User: The target is a DUF5519 family protein from Hyphomicrobiales: MKSESRFGRSITEEVRSWFGVTVTISRRGETLFMVNRREIGCLYGDSVALFRFDPALRTQLLLAGRVADHPLYPRGSGPAVRRMISETDARDVVRLIWVNYESAIAGFNRRAELAAMPVLAERMVAN

The starting nanobody, numbered sequentially, is: EVQLQASGGGLVQAGGSLRLSCAASGRSLSTDTVAWFRQAPGKEREFVTAIIWSGGITSYTDSVKGRFTISRDNAKNTVYLEMNSLKPEDTAVYYCATARRVRSYKELLTSDKTYWGQGTQVTVSS

All structures here are predicted, and the binding outcomes are computed from them rather than measured.

By your best estimate, does I52W+R103K+Y105L in the binder strengthen, weaken or preserve binding?

Model: It weakens binding greatly, by this estimate. In the starting design, all three residues touch target F19, with I52 also reaching target I105 and R103 lying against target W18 and W98. The candidate has no reliable pose, so the loss cannot be traced to one substitution.

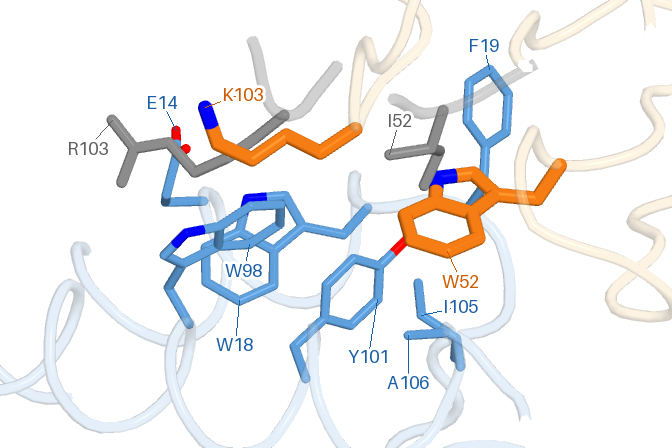
R103K and I52W near target W18, F19, W98 and I105, with old side chains gray, new ones orange and target residues blue. In every panel, a dashed line is a polar contact in that particular model; only those that persist from model to model count as bonds in the text.

User: Does T33S+S54D+V102D make a better or a worse binder?

Model: A much worse one, the prediction says. Beforehand, T33 rests on target F19, V102 grazes it, and S54 meets target N109. Two added carboxylates may be costly to shield from water, but the candidate's placement is too uncertain to tell.

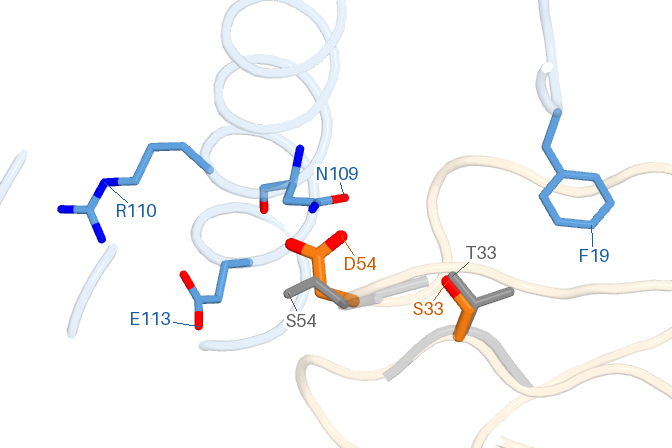
S54D and T33S, overlaid on the earlier pose, near target F19 and N109.

User: Should I52L+G55V be avoided?

Model: As a pair, yes: predicted binding drops. V55 gains contacts with target F108 and N109, and binder S59 hydrogen-bonds to the target's G20 backbone. However, L52 keeps only target F19, and binder positions 52, 53 and 57 all lose target I105. Uncovering that hydrophobic side chain may outweigh the gains.

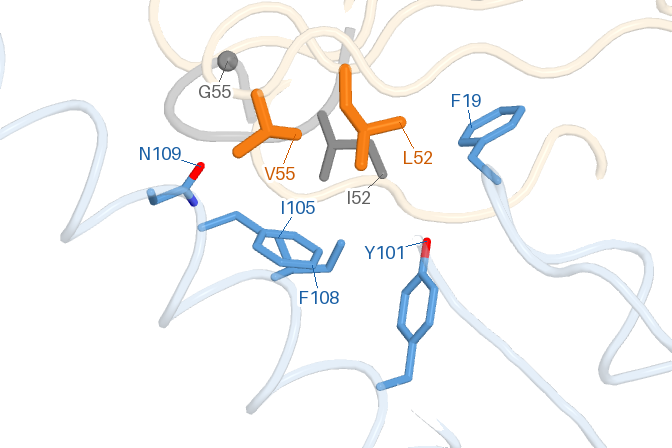
I52L and G55V beside target F19, I105, F108 and N109.

User: What would you anticipate from I57Y+R103F?

Model: A steep decline in predicted binding. I57 starts against target I105 and F108, and R103 against target W18 and W98. The candidate cannot be placed with confidence, leaving it unclear whether either new ring fits.

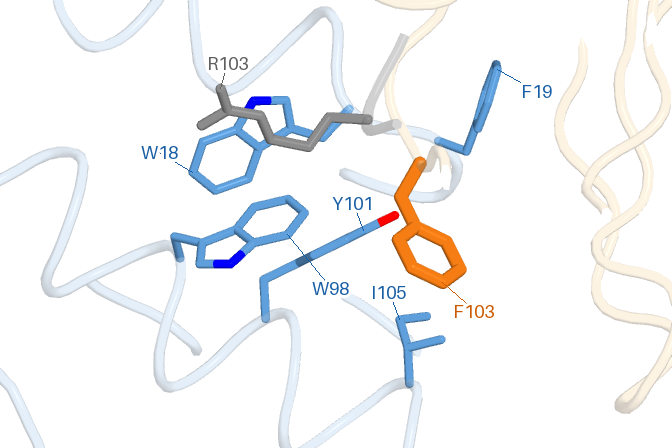
R103F among target W18, F19, W98 and Y101.

User: Does I52L+S104R strengthen, weaken or preserve binding?

Model: It weakens it, by this estimate. I52 originally touches target F19 and I105, while S104 sits against target S17. Arginine needs much more room than serine, but without a dependable pose, crowding is only a guess.

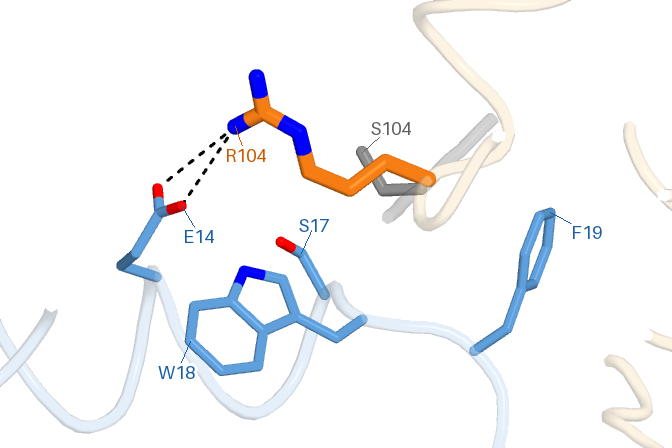
S104R near target E14, S17 and W18.

User: Is the binder better or worse with T31R+G55V+R103Y?

Model: Better, as predicted, and this becomes the running best. In CDR3, Y103 keeps the backbone hydrogen bond to target F19 and the contact with W98. It trades target W18 for Y101 and E102, hydrogen-bonding to the latter, which binder R101 now touches too. Tyrosine plausibly suits this site by offering a ring to the aromatics and a hydroxyl to the acid.

In CDR2, V55 covers target I105 and F108 where glycine made no lasting contact, although binder W53 and I57 let go of I105. R31 has no consistent partner. All three carry forward, with their separate contributions unresolved.

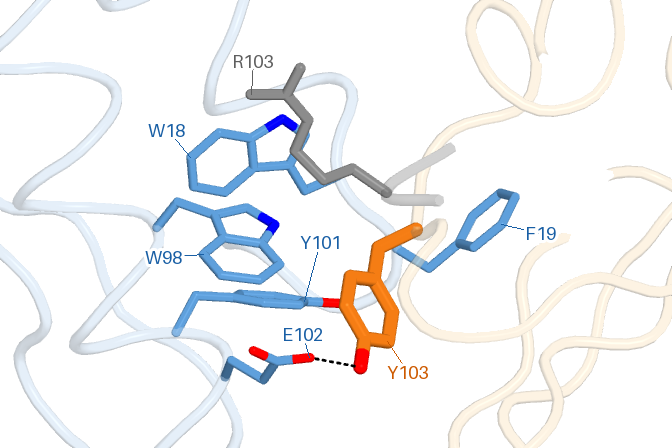
R103Y among target F19, W98, Y101 and E102.

User: Should R31V+Y103N be avoided?

Model: Yes, predicted binding falls sharply, and no convincing pose emerges. R31 has no stable contact to lose, so the likelier cause is that the small, polar asparagine cannot replace a ring against target W98, Y101 and E102.

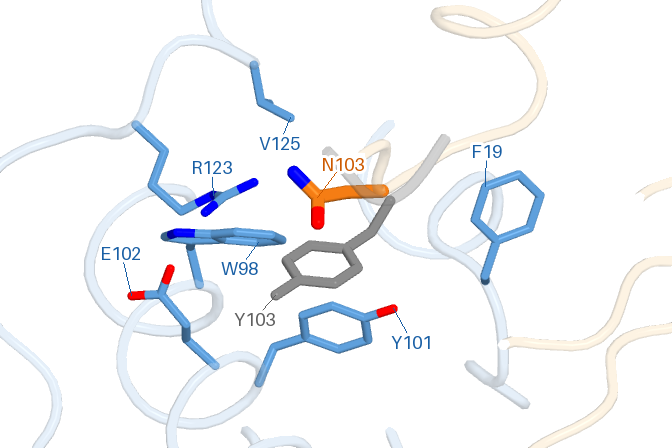
Y103N near target W98, Y101 and E102.

User: What outcome would you expect from S59V+Y103F+L108F?

Model: A predicted decline, with a shifted pose. V59 and F108 in the binder touch target F19, as their predecessors do. F103 keeps the backbone bond and adds target W18 and I105, but lacks the hydroxyl that bonds to target E102. Extra packing may not repay that loss, though the other substitutions could also matter.

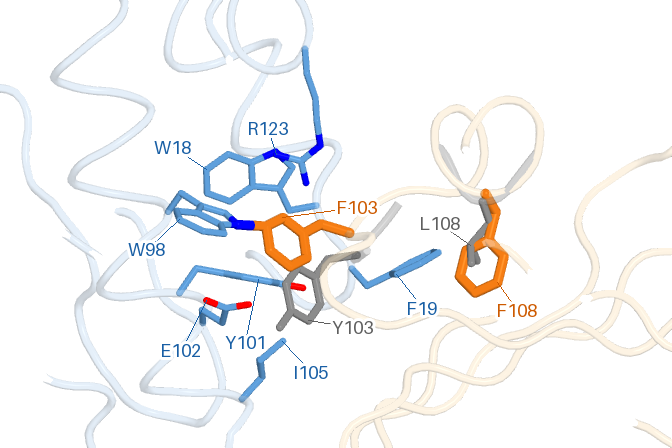
Y103F and L108F near target F19, W98 and E102, with the old binder overlaid on the new pose.

User: What is your estimate for Y105R+E107M: stronger, weaker or unchanged binding?

Model: Stronger, by this estimate, so both join the running best. The contacts do not explain why: in CDR3, position 105 only brushes target F19 before and after, and neither residue at 107 has a steady partner.

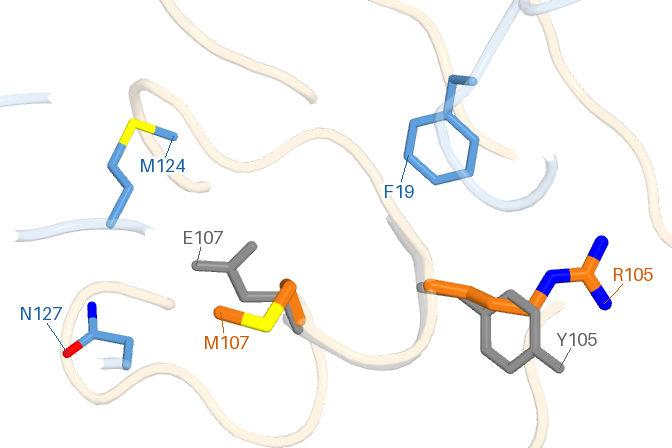
Y105R and E107M with target F19, M124 and N127, the old binder overlaid on the new pose.

User: Does R31P+S104K+R105Y give a better or a worse binder?

Model: A far worse one, by prediction. K104 retains target W18 and adds a salt bridge to target E14, Y105 settles against target F19, and position 31 remains peripheral. Meanwhile, binder Y103 loses its hydrogen bond to target E102, which suggests that new contacts can come at the expense of a more useful one.

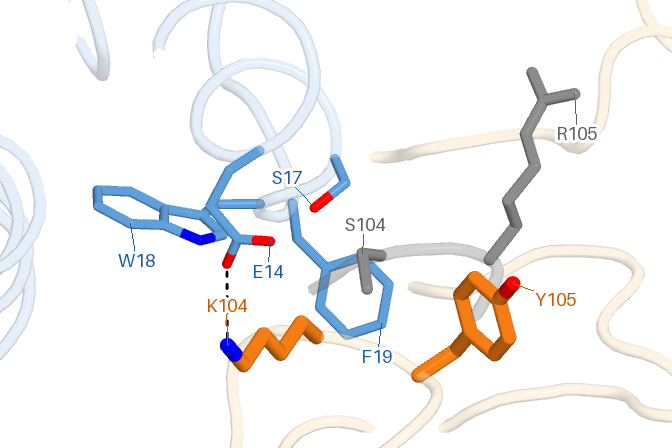
S104K and R105Y beside target E14, W18 and F19.

User: Should I steer clear of T33A+I52L?

Model: Of this combination, yes: computed binding drops steeply. Both positions still touch target F19, but L52 misses target I105, which isoleucine reaches. That gap and the smaller side chain at 33 in CDR1 may loosen the hydrophobic fit.

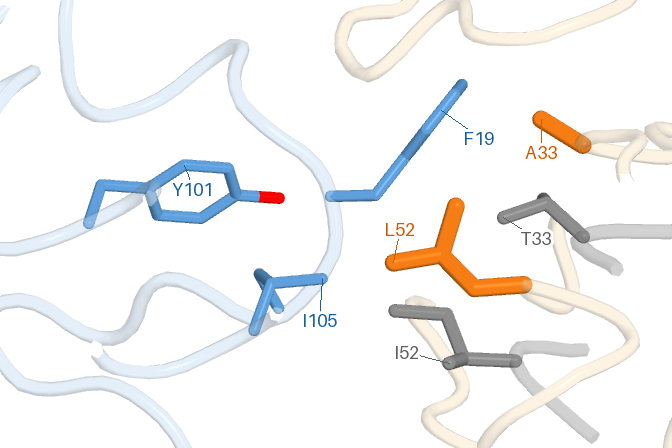
I52L and T33A near target F19, Y101 and I105.

User: What would you anticipate with S59I+R105G?

Model: A large predicted decline, with no trustworthy pose. In the running best, S59 lies against target F19 and R105 skims it. Isoleucine might crowd that ring, or glycine might make CDR3 too flexible, but neither effect is isolated.

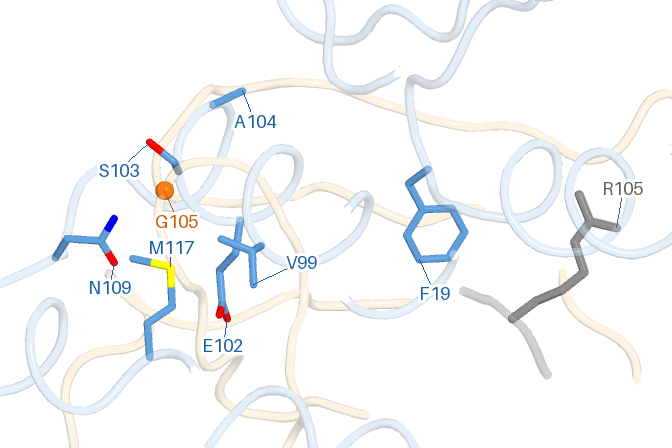
R105G, overlaid on the earlier pose, with target F19, V99 and E102.

User: Does I57V+S59A strengthen, weaken or preserve binding?

Model: It preserves it, by this estimate, and the running best stays unchanged. V57 exchanges several glancing contacts for packing against target N36, A59 still meets target F19, and binder M107 picks up target R123. These CDR2 positions seem to tolerate modest trimming.

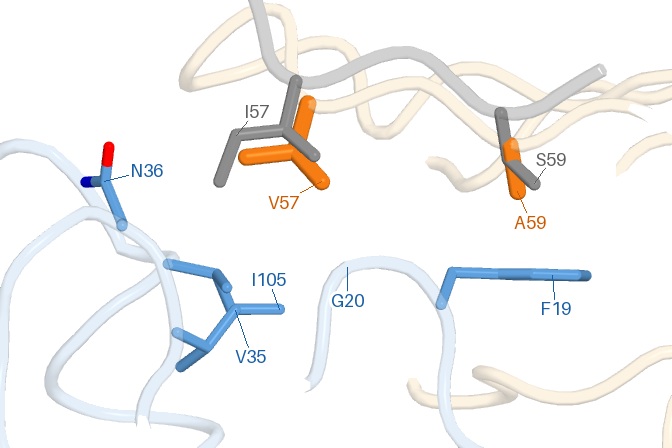
I57V and S59A beside target F19, G20, V35 and N36.

User: Would I57M+R101H make the binder better or worse?

Model: Worse, as modelled, and the pose moves. Position 57 touches the target only lightly either way. H101 hydrogen-bonds to target E102, but arginine's salt bridge is gone. Histidine is shorter and mostly uncharged, so it is probably a poorer partner for that acid.

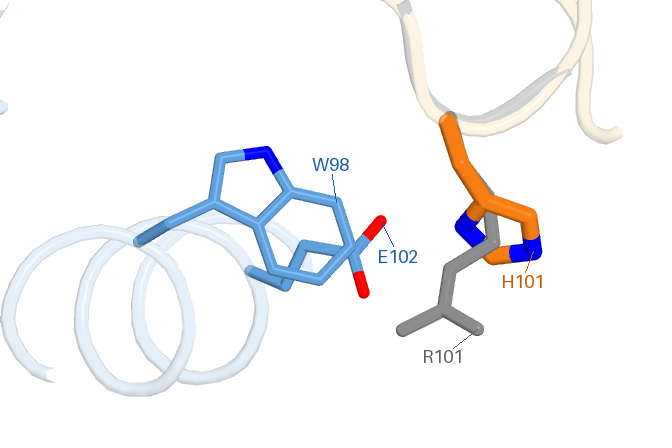
R101H near target W98 and E102, with the old binder overlaid on the new pose.

User: Should R31D+Y103S be avoided?

Model: Yes, expected binding falls a long way, and the pose becomes uncertain. R31 only grazes target F108, whereas Y103 spans target W98, Y101, E102 and I105. Serine has a hydroxyl too, but presumably lacks the reach and surface to fill that site.

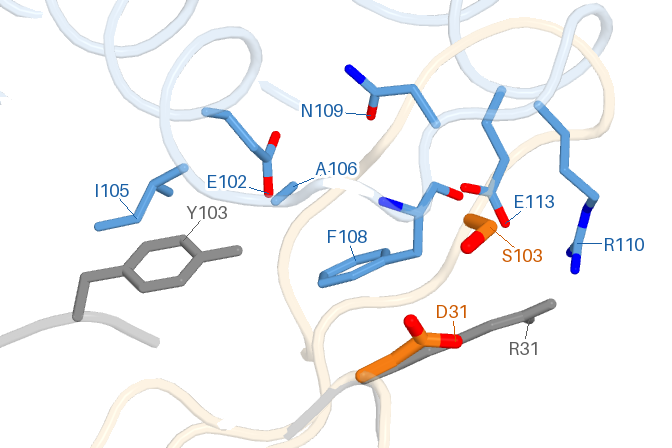
Y103S and R31D, overlaid on the earlier pose, with target E102, I105, F108 and E113.

User: What do you expect from R101M+Y103H?

Model: A severe decline in computed binding, with an altered pose. M101 touches target E102 but cannot form a salt bridge. H103 keeps the backbone bond to target F19 and hydrogen-bonds to target W98, yet loses target E102 and I105. Removing both polar links to E102 is a plausible cause.

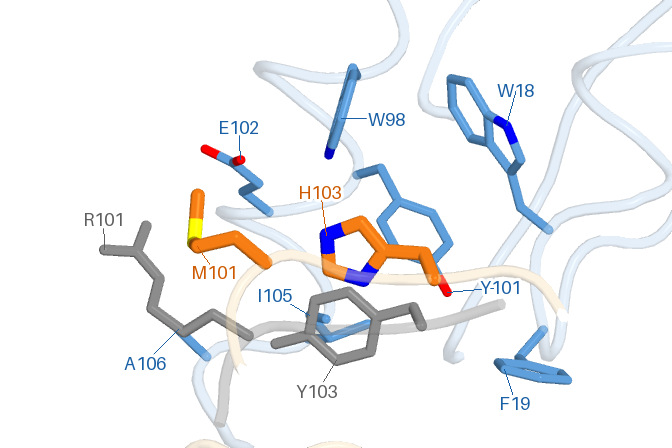
Y103H and R101M among target F19, W98, Y101 and E102.

User: Would you estimate that I52L+R105T strengthens, weakens or preserves binding?

Model: It strengthens it, by this estimate, giving a new running best. L52 holds both target F19 and I105, as isoleucine does, whereas it misses I105 alongside T33A. T105, like arginine, only skims target F19, and binder S104 gains target S17. These small differences do not fully explain the gain, but leucine's fit appears to depend on its neighbours.

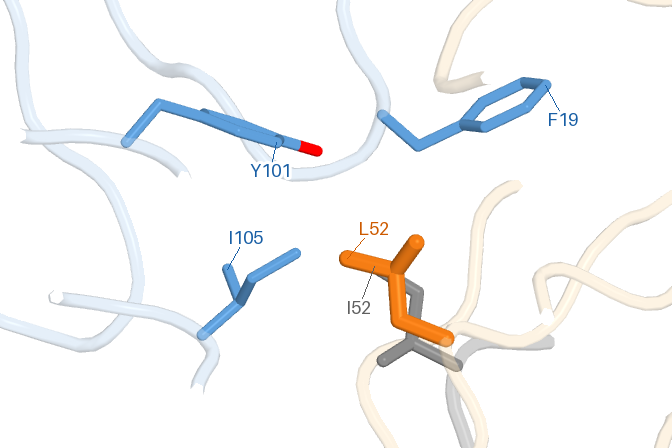
I52L beside target F19, Y101 and I105.

User: Does Y103R+T105Y yield a better or a worse binder?

Model: A much worse one, the prediction says. R103 forms a salt bridge with target E102 but gives up target W98 and I105, while Y105 leans on target F19. The pose shifts: binder R101 loses its own bridge to E102, and binder S54 its hydrogen bond to the I105 backbone. New CDR2 contacts with target F108 and N109 apparently do not compensate.

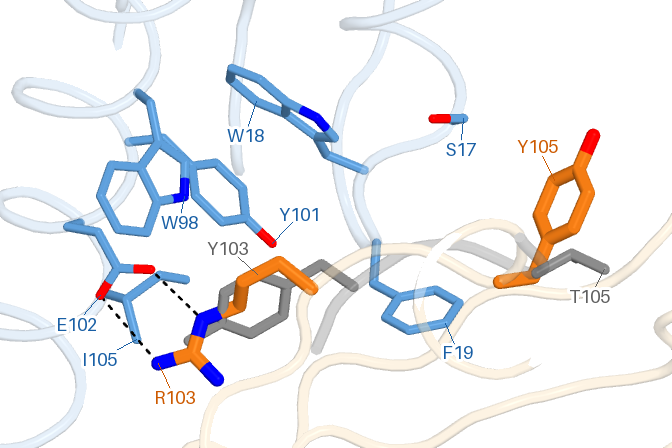
Y103R and T105Y among target F19, W98, Y101 and E102.

User: Which design is best overall, and what does this target want from a binder?

Model: The best carries T31R+I52L+G55V+R103Y+Y105T+E107M, has a confidently modelled interface, and is predicted to bind far better than the start: EVQLQASGGGLVQAGGSLRLSCAASGRSLSRDTVAWFRQAPGKEREFVTAILWSVGITSYTDSVKGRFTISRDNAKNTVYLEMNSLKPEDTAVYYCATARRVYSTKMLLTSDKTYWGQGTQVTVSS

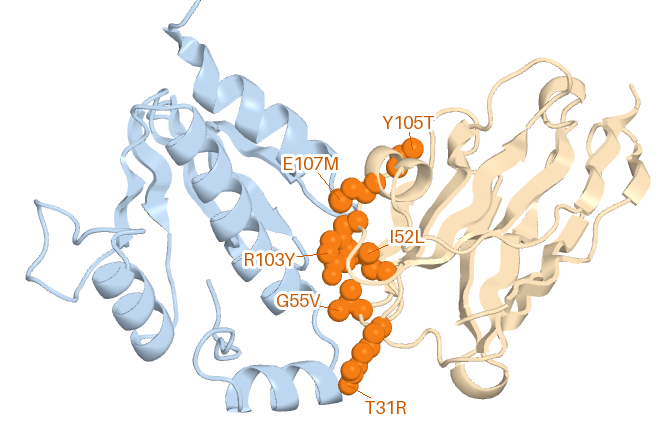
The whole final complex, with the target pale blue, the binder pale orange and side chains that differ from the start as orange spheres.

The predictions favor a largely hydrophobic cradle for target F19, built from binder T33, F47, A50, L52 and L108. They also favor covering target I105 with aliphatic side chains at binder 52 and 55, while S54 hydrogen-bonds to its backbone.

At binder 103, tyrosine is preferred: it lies against target W98, Y101 and I105 and hydrogen-bonds to E102, while its backbone pairs with F19. Binder R101 adds a salt bridge to the same E102. Around this core, binder S104 meets target S17 and W18, M107 meets target W98, and R31 pairs with target E13's later counterpart in charge, E113, despite the like charge of target R110 nearby.

The predictions disfavor candidates that replace binder Y103 or R101, or pull position 52 away from target I105. Candidates with valine or isoleucine at binder 59, a long basic residue at 104, or glycine or restored tyrosine at 105 also fare worse. Because every candidate combines substitutions, these preferences for single positions remain inferences.